# Fitting a nanobody to a helical face of RNase P protein

A tryptophan is the landmark of this site on the RNase P protein from Fluviispira. It lies on a largely helical surface, next to an aspartate and near a glutamine, a phenylalanine and several lysines. Our binder is a nanobody of 121 residues.

Target sequence: MCSEPILTIAKITHFSEFYAKAIKSRSEFFLTYMTFSKCSLDQKLLKFAVVASKKGVHKRAVKRNRVRRRLKNALNQCLKFVEIPAGNEIQLLFMANRNVLEVPWDDLLKAINSTLQKALKKCLTTPEEKA

Starting binder: QVQLVESGGGLVQAGGSLRLSCAASGYISGNDLMGWFRQAPGKEREGVAAMTGSGRFPLYADSVKGRFTISRDKGKNTVYLQMDSLKPEDTATYYCAAIIYYDDDTEEIHWGQGTQVTVSS

Modelled complex:
């Protein structure tokens, strides 16, 4: 019997009002928009997207795809060591810049991990006064 | 093909220390991860600590930060997990893992056989 939820990782598909609600975090390699919401206590969700534009990253699609893959892979590596409390949904949108193309892997991981820790801290900040 | 051999588990009293080691056969690239996951009976396997193939950036679960230290001997493809200030809740089977990226969205996780760590109160 499934009694403890596992982390579900999905892509953000469309959120026209996402940017208006999101808080921002900046690194050398990307700007991150973050939203936080509650969900069923038997779920924990992380949704993400990577924006790699022609102007912001590179005119060639192969280079933009490399940026998306590097960010996704770095995020997946960090997520193996992160615990999101049940009943929470975090959404992260990464607006990449061209520095992602050639940044050393360790530096990219460090930036992604720092962003995740900031998101978790904000997710864990509690309005427990009403409970 | 990566094969992993871990050692160093055992029984220890709370507050004690253990050191795990894991040697990998085969090549681990700088973008890969090598480290440990653990699984207690009835619980899901969870990440504990890992190091990049370059040996420069560690990742830790919050529950072990400040108590566990991961390190790497690049010349032998060996990672070490120094576990200090052990608590009964650290009791689990500890699995060495290598997480290999082949290309875009694919990854492959290679597991060791597991070593038991038991922390008595």
């Amino acid at each position: 019997m499934c009694s403890e939820p596992i982390l579900t990782i999905a892509k953000i598909t469309h959120f026209s009002e996402f940017y208006a609600k999101a808080i921002k975090s900046r690194s050398e390699f990307f700007l991150t928009y973050m939203t936080f919401s509650k969900c069923s206590l038997d779920q924990k969700l992380l949704k993400f997207a990577v924006v790699a534009s022609k102007k912001g990253v590179h005119k060639r699609a192969v280079k933009r795809n490399r940026v998306r893959r590097r960010l996704k892979n770095a995020l997946n590596q960090c997520l193996k060591f992160v615990e999101i409390p049940a009943g929470n949904e975090i959404q992260l949108l990464f607006m990449a810049n061209r520095n992602v193309l050639e940044v050393p892997w360790d530096d990219l991981l460090k930036a992604i991990n720092s962003t995740l820790q900031k998101a978790l801290k904000k997710c864990l900040t509690t309005p427990e006064e009403k409970a | 093909q990566v094969q992993l051999v871990e050692s160093g588990g055992g029984l220890v009293q709370a507050g004690g220390s253990l050191r795990l080691s894991c040697a990998a056969s085969g090549y681990i690239s700088g973008n890969d991860l090598m480290g440990w996951f653990r699984q207690a009976p009835g619980k899901e396997r969870e990440g504990v600590a890992a190091m990049t193939g370059s040996g420069r950036f560690p990742l830790y679960a919050d529950s072990v930060k400040g108590r566990f230290t991961i390190s790497r001997d690049k010349g032998k493809n060996t990672v070490y997990l120094q576990m200090d200030s052990l608590k009964p809740e650290d009791t689990a089977t500890y699995y060495c893992a290598a997480i290999i990226y082949y290309d875009d969205d694919t990854e492959e996780i290679h597991w060791g056989q597991g070593t038991q760590v038991t922390v008595s109160s």

Residues are numbered sequentially along each chain, without an antibody numbering scheme. Every structure and every change in binding described here is computed, and none is measured. Each mutant is built from and compared with the template, meaning the best design so far.

## CDR2 and the surface around the target's Phe81

The first mutant combines L59F and D103T. The binder's Leu59, in CDR2, rests against the target's Cys78, Phe81 and Asn113, while Asp103, in CDR3, has no steady partner. Against the target, this form is predicted to perform far worse than the template. No reliable bound structure emerges, so there are no new contacts to read. A phenyl ring may be too bulky for the space leucine fills, but the second change could also matter.

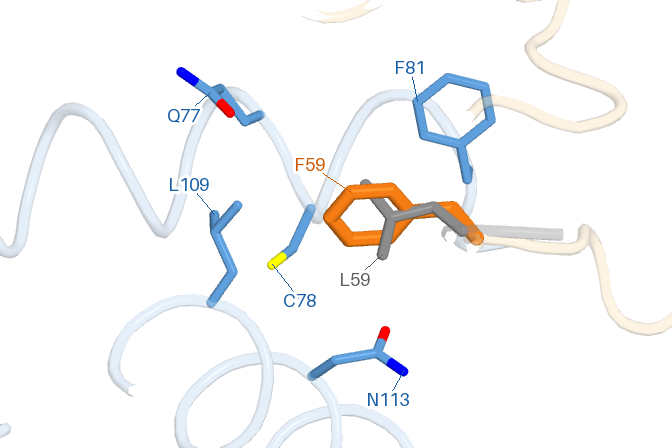
L59F near the target's Cys78, Phe81 and Asn113, with the old side chain gray, the new one orange and target residues blue. The close-ups each come from a single predicted structure, whose polar contacts are dashed; the text follows the consensus of the predictions, so the two can differ.

Next, L59F is paired with Y101F, which takes the hydroxyl off a CDR3 tyrosine lying against the target's Asn73, Gln77 and Trp105. Predicted affinity falls sharply, and again the binding mode is uncertain. Phe59 is common to both mutants, which strengthens the suspicion of crowding, although it is never tested alone.

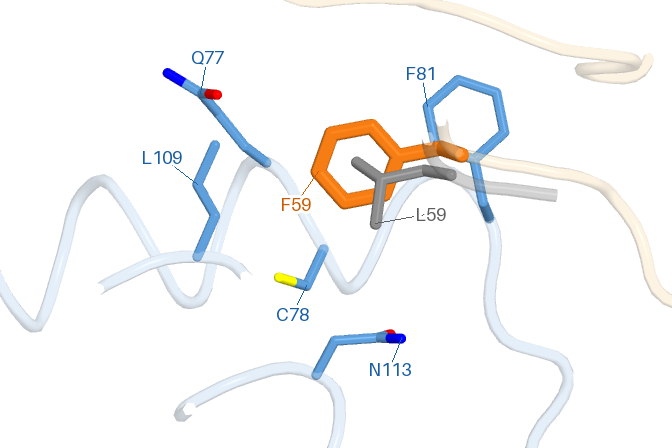
L59F among the target's Gln77, Cys78, Phe81, Leu109 and Asn113.

A50V and R56N both fall in CDR2, where Ala50 touches the target's Phe81 and Arg56 leans on its Asp106. Together they are expected to impair binding severely. The mutant has no dependable placement on the target. Valine may overfill a gap suited to a methyl group, while asparagine gives up a positive charge beside an acid. We cannot separate these effects.

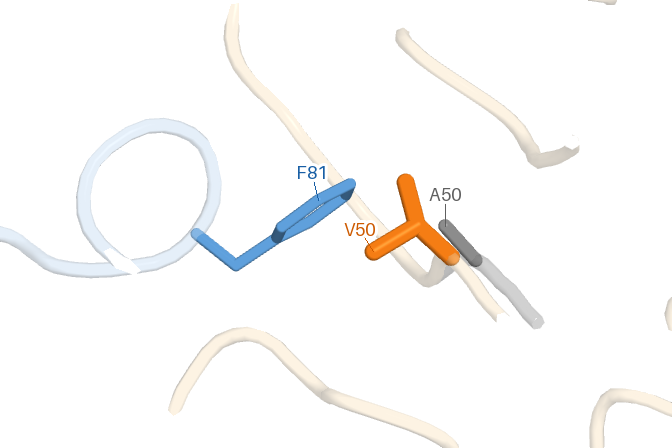
A50V beside the target's Phe81, with the mutant laid onto the template's pose.

Now take A50P with Y101F, altering the alanine against the target's Phe81 and the tyrosine against its Asn73, Gln77 and Trp105. Should these changes be adopted, the target is predicted to be held much more weakly. No trustworthy complex is obtained. Proline removes a backbone NH and may distort the strand, and phenylalanine cannot form tyrosine's hydrogen bonds. Either could be responsible.

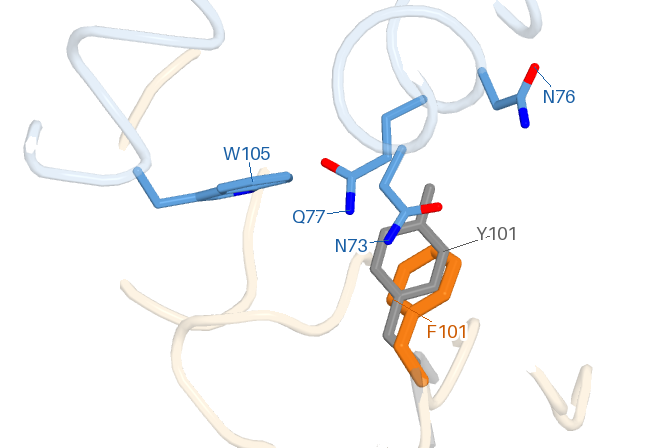
Y101F near the target's Asn73, Asn76, Gln77 and Trp105, with the mutant superposed on the template's pose.

## CDR1 and CDR2 around the target's Gln77 and Asp106

The following mutant carries L33N and D104N. Leu33, in CDR1, sits against the target's Gln77, and Asp104, in CDR3, only grazes its Arg69. As modelled, this binder sticks less well than the template. Asn33 forms a hydrogen bond to Gln77, but Asn104 has no lasting contact, and the binder's Asn31 loses its packing on the target's Trp105. The new bond may not repay the loss of leucine's nonpolar surface. Removing a negative charge near a target arginine could also contribute.

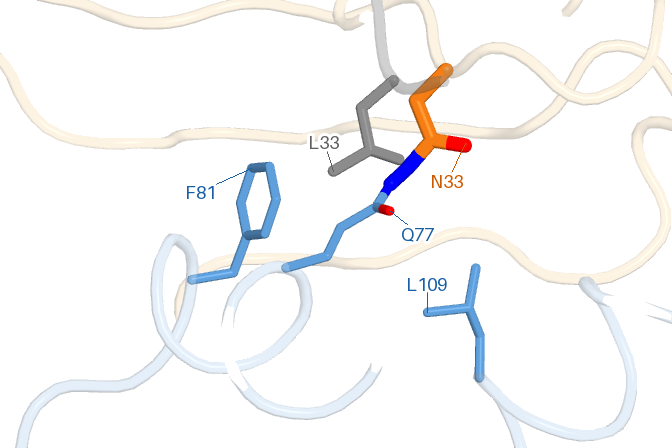
L33N with the target's Gln77, Phe81 and Leu109.

T52I replaces a CDR2 threonine that both touches the target's Asp106 and hydrogen-bonds to it. The T52I form is predicted to perform far worse than the template, and its position on the target becomes uncertain. Here a single change is responsible. Isoleucine keeps threonine's branching but is larger and has no hydroxyl, so it probably crowds the carboxylate while depriving it of a partner.

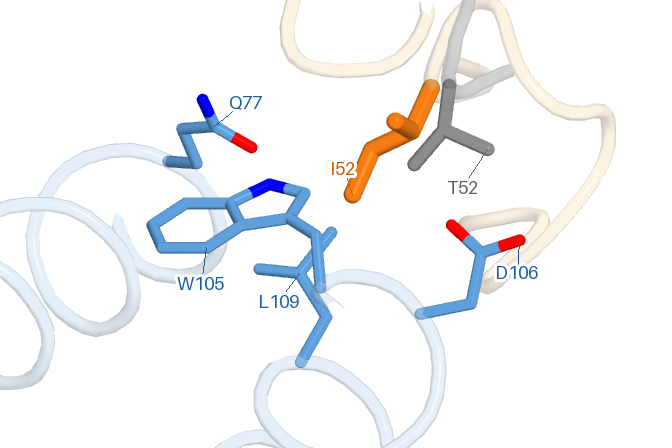
T52I near the target's Gln77, Trp105, Asp106 and Leu109, with the mutant placed on the template's pose.

L33I exchanges the leucine against the target's Gln77 for its isomer. Computed affinity drops steeply, with no convincing complex to inspect. Isoleucine is similarly hydrophobic but branches closer to the backbone. Taken with the asparagine mutant, this suggests that the position needs leucine's particular shape as well as its nonpolar character.

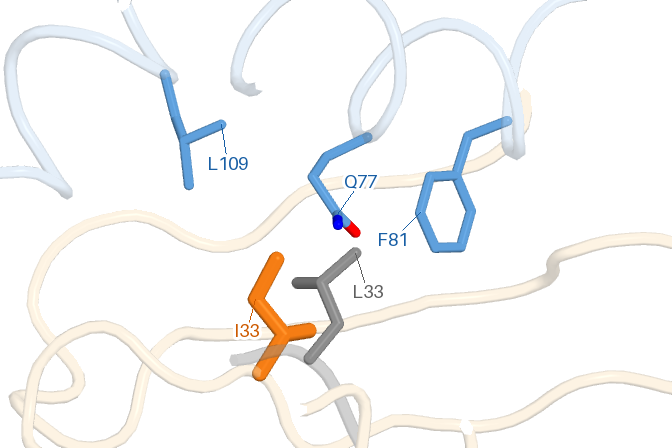
L33I beside the target's Gln77, Phe81 and Leu109.

R56G removes the whole side chain that leans on the target's Asp106. This probably makes little difference to predicted binding, and the template keeps its arginine. Gly56 reaches Asp106 through a backbone hydrogen bond, which may compensate. Since the positive charge appears dispensable, A50V becomes the likelier cause of the earlier A50V and R56N result, though asparagine need not behave like glycine.

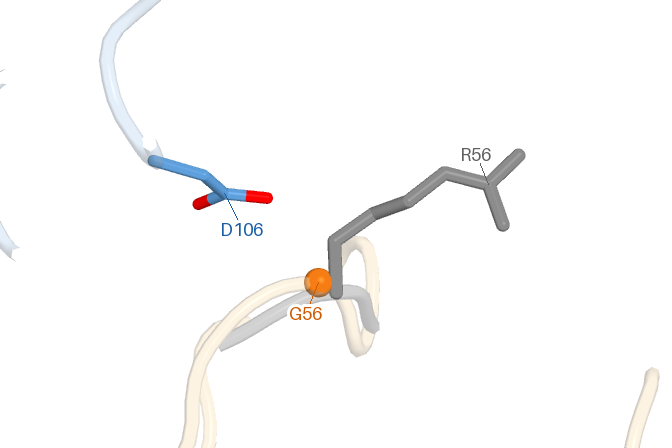
R56G next to the target's Asp106.

## Binder position 57 and the target helix bearing Asn113

Consider F57M with D104L. The ring of Phe57, in CDR2, spreads across the target's Asp106, Leu109, Lys110 and Asn113, whereas Asp104 just brushes its Arg69. With these changes, the target is expected to be held far more weakly. The mutant cannot be placed with confidence. Flexible methionine may be a poor substitute for a flat ring, but this is also another mutant that strips the charge from Asp104.

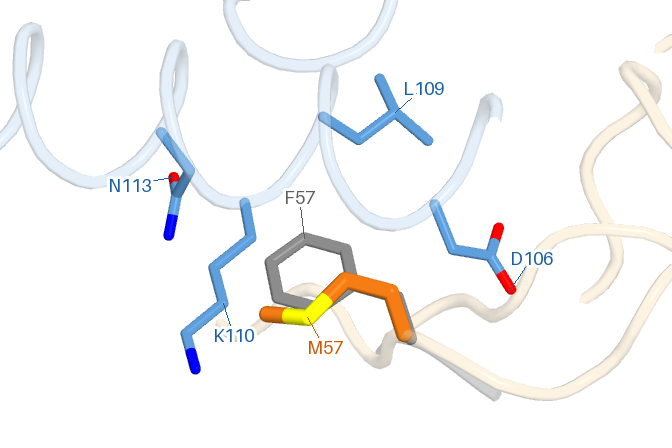
F57M against the target's Asp106, Leu109, Lys110 and Asn113.

F57Y adds a hydroxyl to that same ring. It comes with D105V, which replaces a CDR3 aspartate that packs against the target's Lys72 and forms a salt bridge with it. This binder is predicted to stick better than the template, and it becomes the new template. Tyr57 retains the ring's contacts and adds a hydrogen bond to the target's Asn113. Val105 gives up the salt bridge and only skims the target's Asn73, while the framework residue Glu44 slips off the target's Ile6. The added hydrogen bond is a plausible source of the gain, although neither change is isolated.

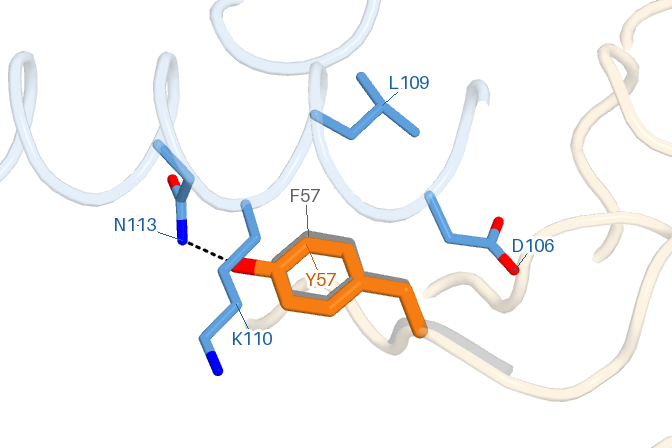
F57Y with the target's Asp106, Leu109, Lys110 and Asn113.

## CDR1 near the target's Trp105 and CDR3 near its Lys80

D32Y, in CDR1, and P58T, in CDR2, alter residues with no steady hold on the target. Against the target, this form performs better in the prediction, so both changes enter the template. Neither new side chain makes a steady contact, and the binder's Asn31 loses its backbone hydrogen bond to the target's Gln77. The contacts do not explain this gain.

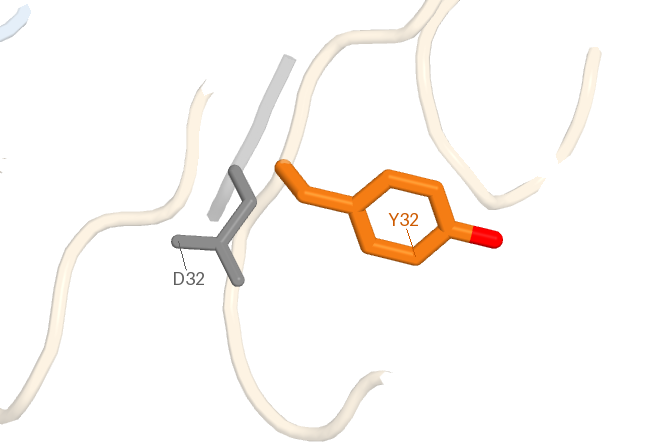
D32Y, with no target residue close enough to be drawn.

The next mutant has two CDR3 changes, I99Y and V105T. Ile99 rests on the target's Lys80, and Val105 lightly touches its Asn73. Predicted affinity decreases relative to the template. Tyr99 still meets Lys80 and Thr105 still skims Asn73, so the contacts offer no clear cause. The larger ring may simply fit less comfortably.

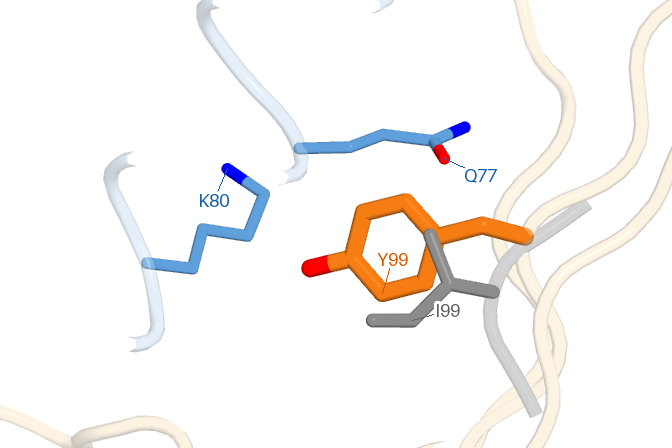
I99Y near the target's Gln77 and Lys80.

N31V replaces the CDR1 asparagine that lies against the target's Trp105. The change probably improves binding, according to the prediction, and it is carried forward. Val31 itself has no stable contact. Instead, the neighboring Tyr32 now packs against Trp105, and the binder's Ile99 extends its contact to the target's Gln77. The benefit therefore looks indirect: valine may let the loop settle so that the tyrosine meets the indole ring.

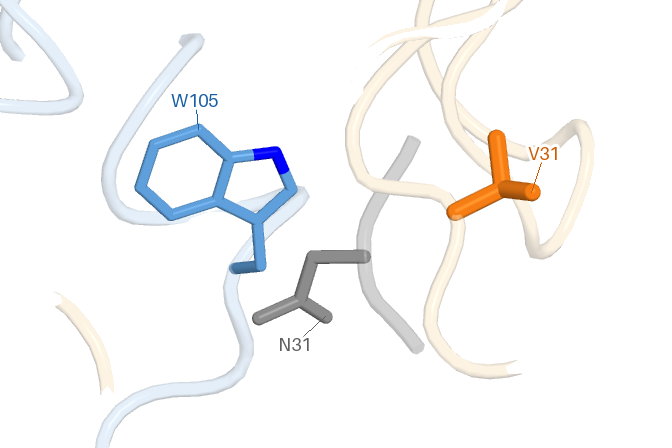
N31V beside the target's Trp105.

I99Y is now tried alone, in a template where Ile99 touches both Gln77 and Lys80 of the target. Should it be adopted, the modelled grip on the target is much weaker. Tyr99 keeps both contacts, but its neighbors suffer. The binder's Tyr101 loses its packing and hydrogen bond with Gln77, and its Glu107 loses a salt bridge to Lys80. The bulky ring probably pushes the surrounding loop out of position, a poor fit that would also agree with the earlier Tyr99 mutant.

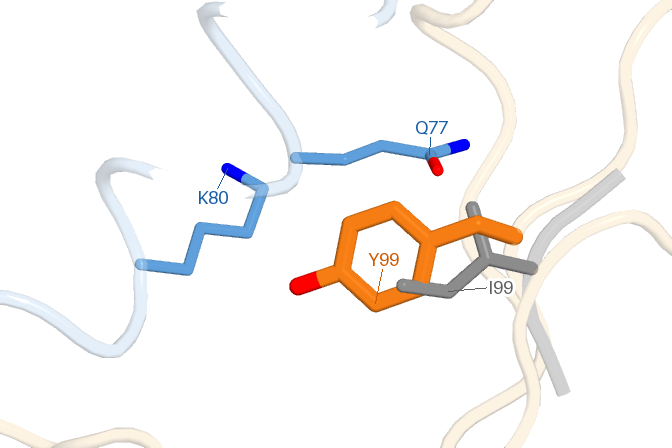
I99Y on its own, with the target's Gln77 and Lys80.

Y32W and Y57F change two of the binder's tyrosines. Tyr32 packs on the target's Trp105 and makes a backbone hydrogen bond with it. Tyr57 covers the target's Asp106, Leu109 and Lys110 and hydrogen-bonds to its Asn113. The binder bearing both changes is expected to stick less well than the template.

Trp32 still touches Trp105 but lacks the backbone bond. Phe57 meets Leu109, Lys110 and Asn113, without the hydrogen bond or the Asp106 contact. The target's Gln77 also loses packing from the binder's Ile99 and hydrogen bonds from Tyr101 and Glu107. This is consistent with a useful hydroxyl at position 57, but the larger ring at position 32 could equally disturb the fit.

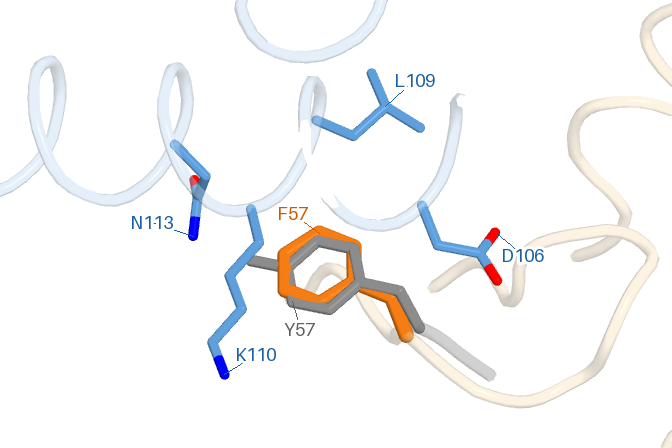
Y57F against the target's Asp106, Leu109, Lys110 and Asn113.

## The interface as a whole

The best design carries N31V, D32Y, F57Y, P58T and D105V. It is predicted to bind far better than the starting nanobody, and its interface is modelled with confidence.

Final binder: QVQLVESGGGLVQAGGSLRLSCAASGYISGVYLMGWFRQAPGKEREGVAAMTGSGRYTLYADSVKGRFTISRDKGKNTVYLQMDSLKPEDTATYYCAAIIYYDDVTEEIHWGQGTQVTVSS

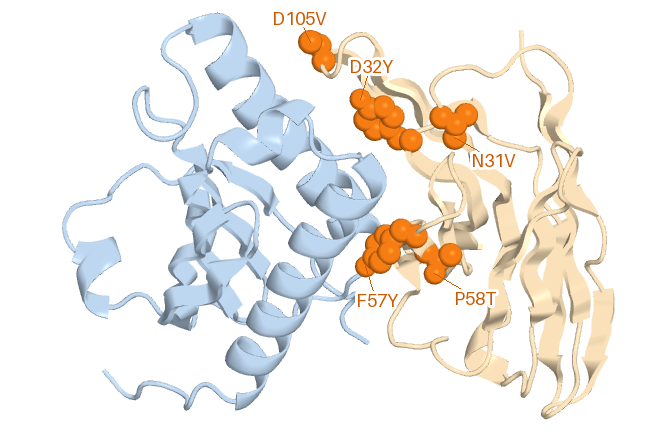
The whole final complex, with the target pale blue, the binder pale orange and the side chains that differ from the start as orange spheres.

Several contacts involve unchanged residues. The binder's Phe37 rests on the target's Lys80 and Phe81, Gly47 makes a backbone hydrogen bond with Lys80, and Glu44 again touches Ile6. The binder's Arg56 and Asp104 now form salt bridges with the target's Asp106 and Arg66, respectively. The binder's Glu46 remains near the target's Glu83, a possible repulsion that no mutant tests.

What does this target want? In CDR2, the predictions favor hydroxyl groups facing its Asp106, supplied by Thr52 and the untested Ser54, while position 56 accepts arginine or glycine. They favor tyrosine at 57, lying along the target helix and bonding to Asn113. Near the target's Phe81 they favor keeping Ala50 and Leu59, although that evidence comes from paired changes.

Around the target's Gln77 and Lys80, the predictions favor nonpolar Leu33 and Ile99, supported by polar contacts from Tyr101 and Glu107, with an acid kept at 104. For the target's Trp105, they favor tyrosine at binder position 32 with valine before it. The changes they argue against most clearly are replacing the Thr52 hydroxyl with nonpolar bulk, altering the branching of Leu33 and putting a large ring in place of Ile99.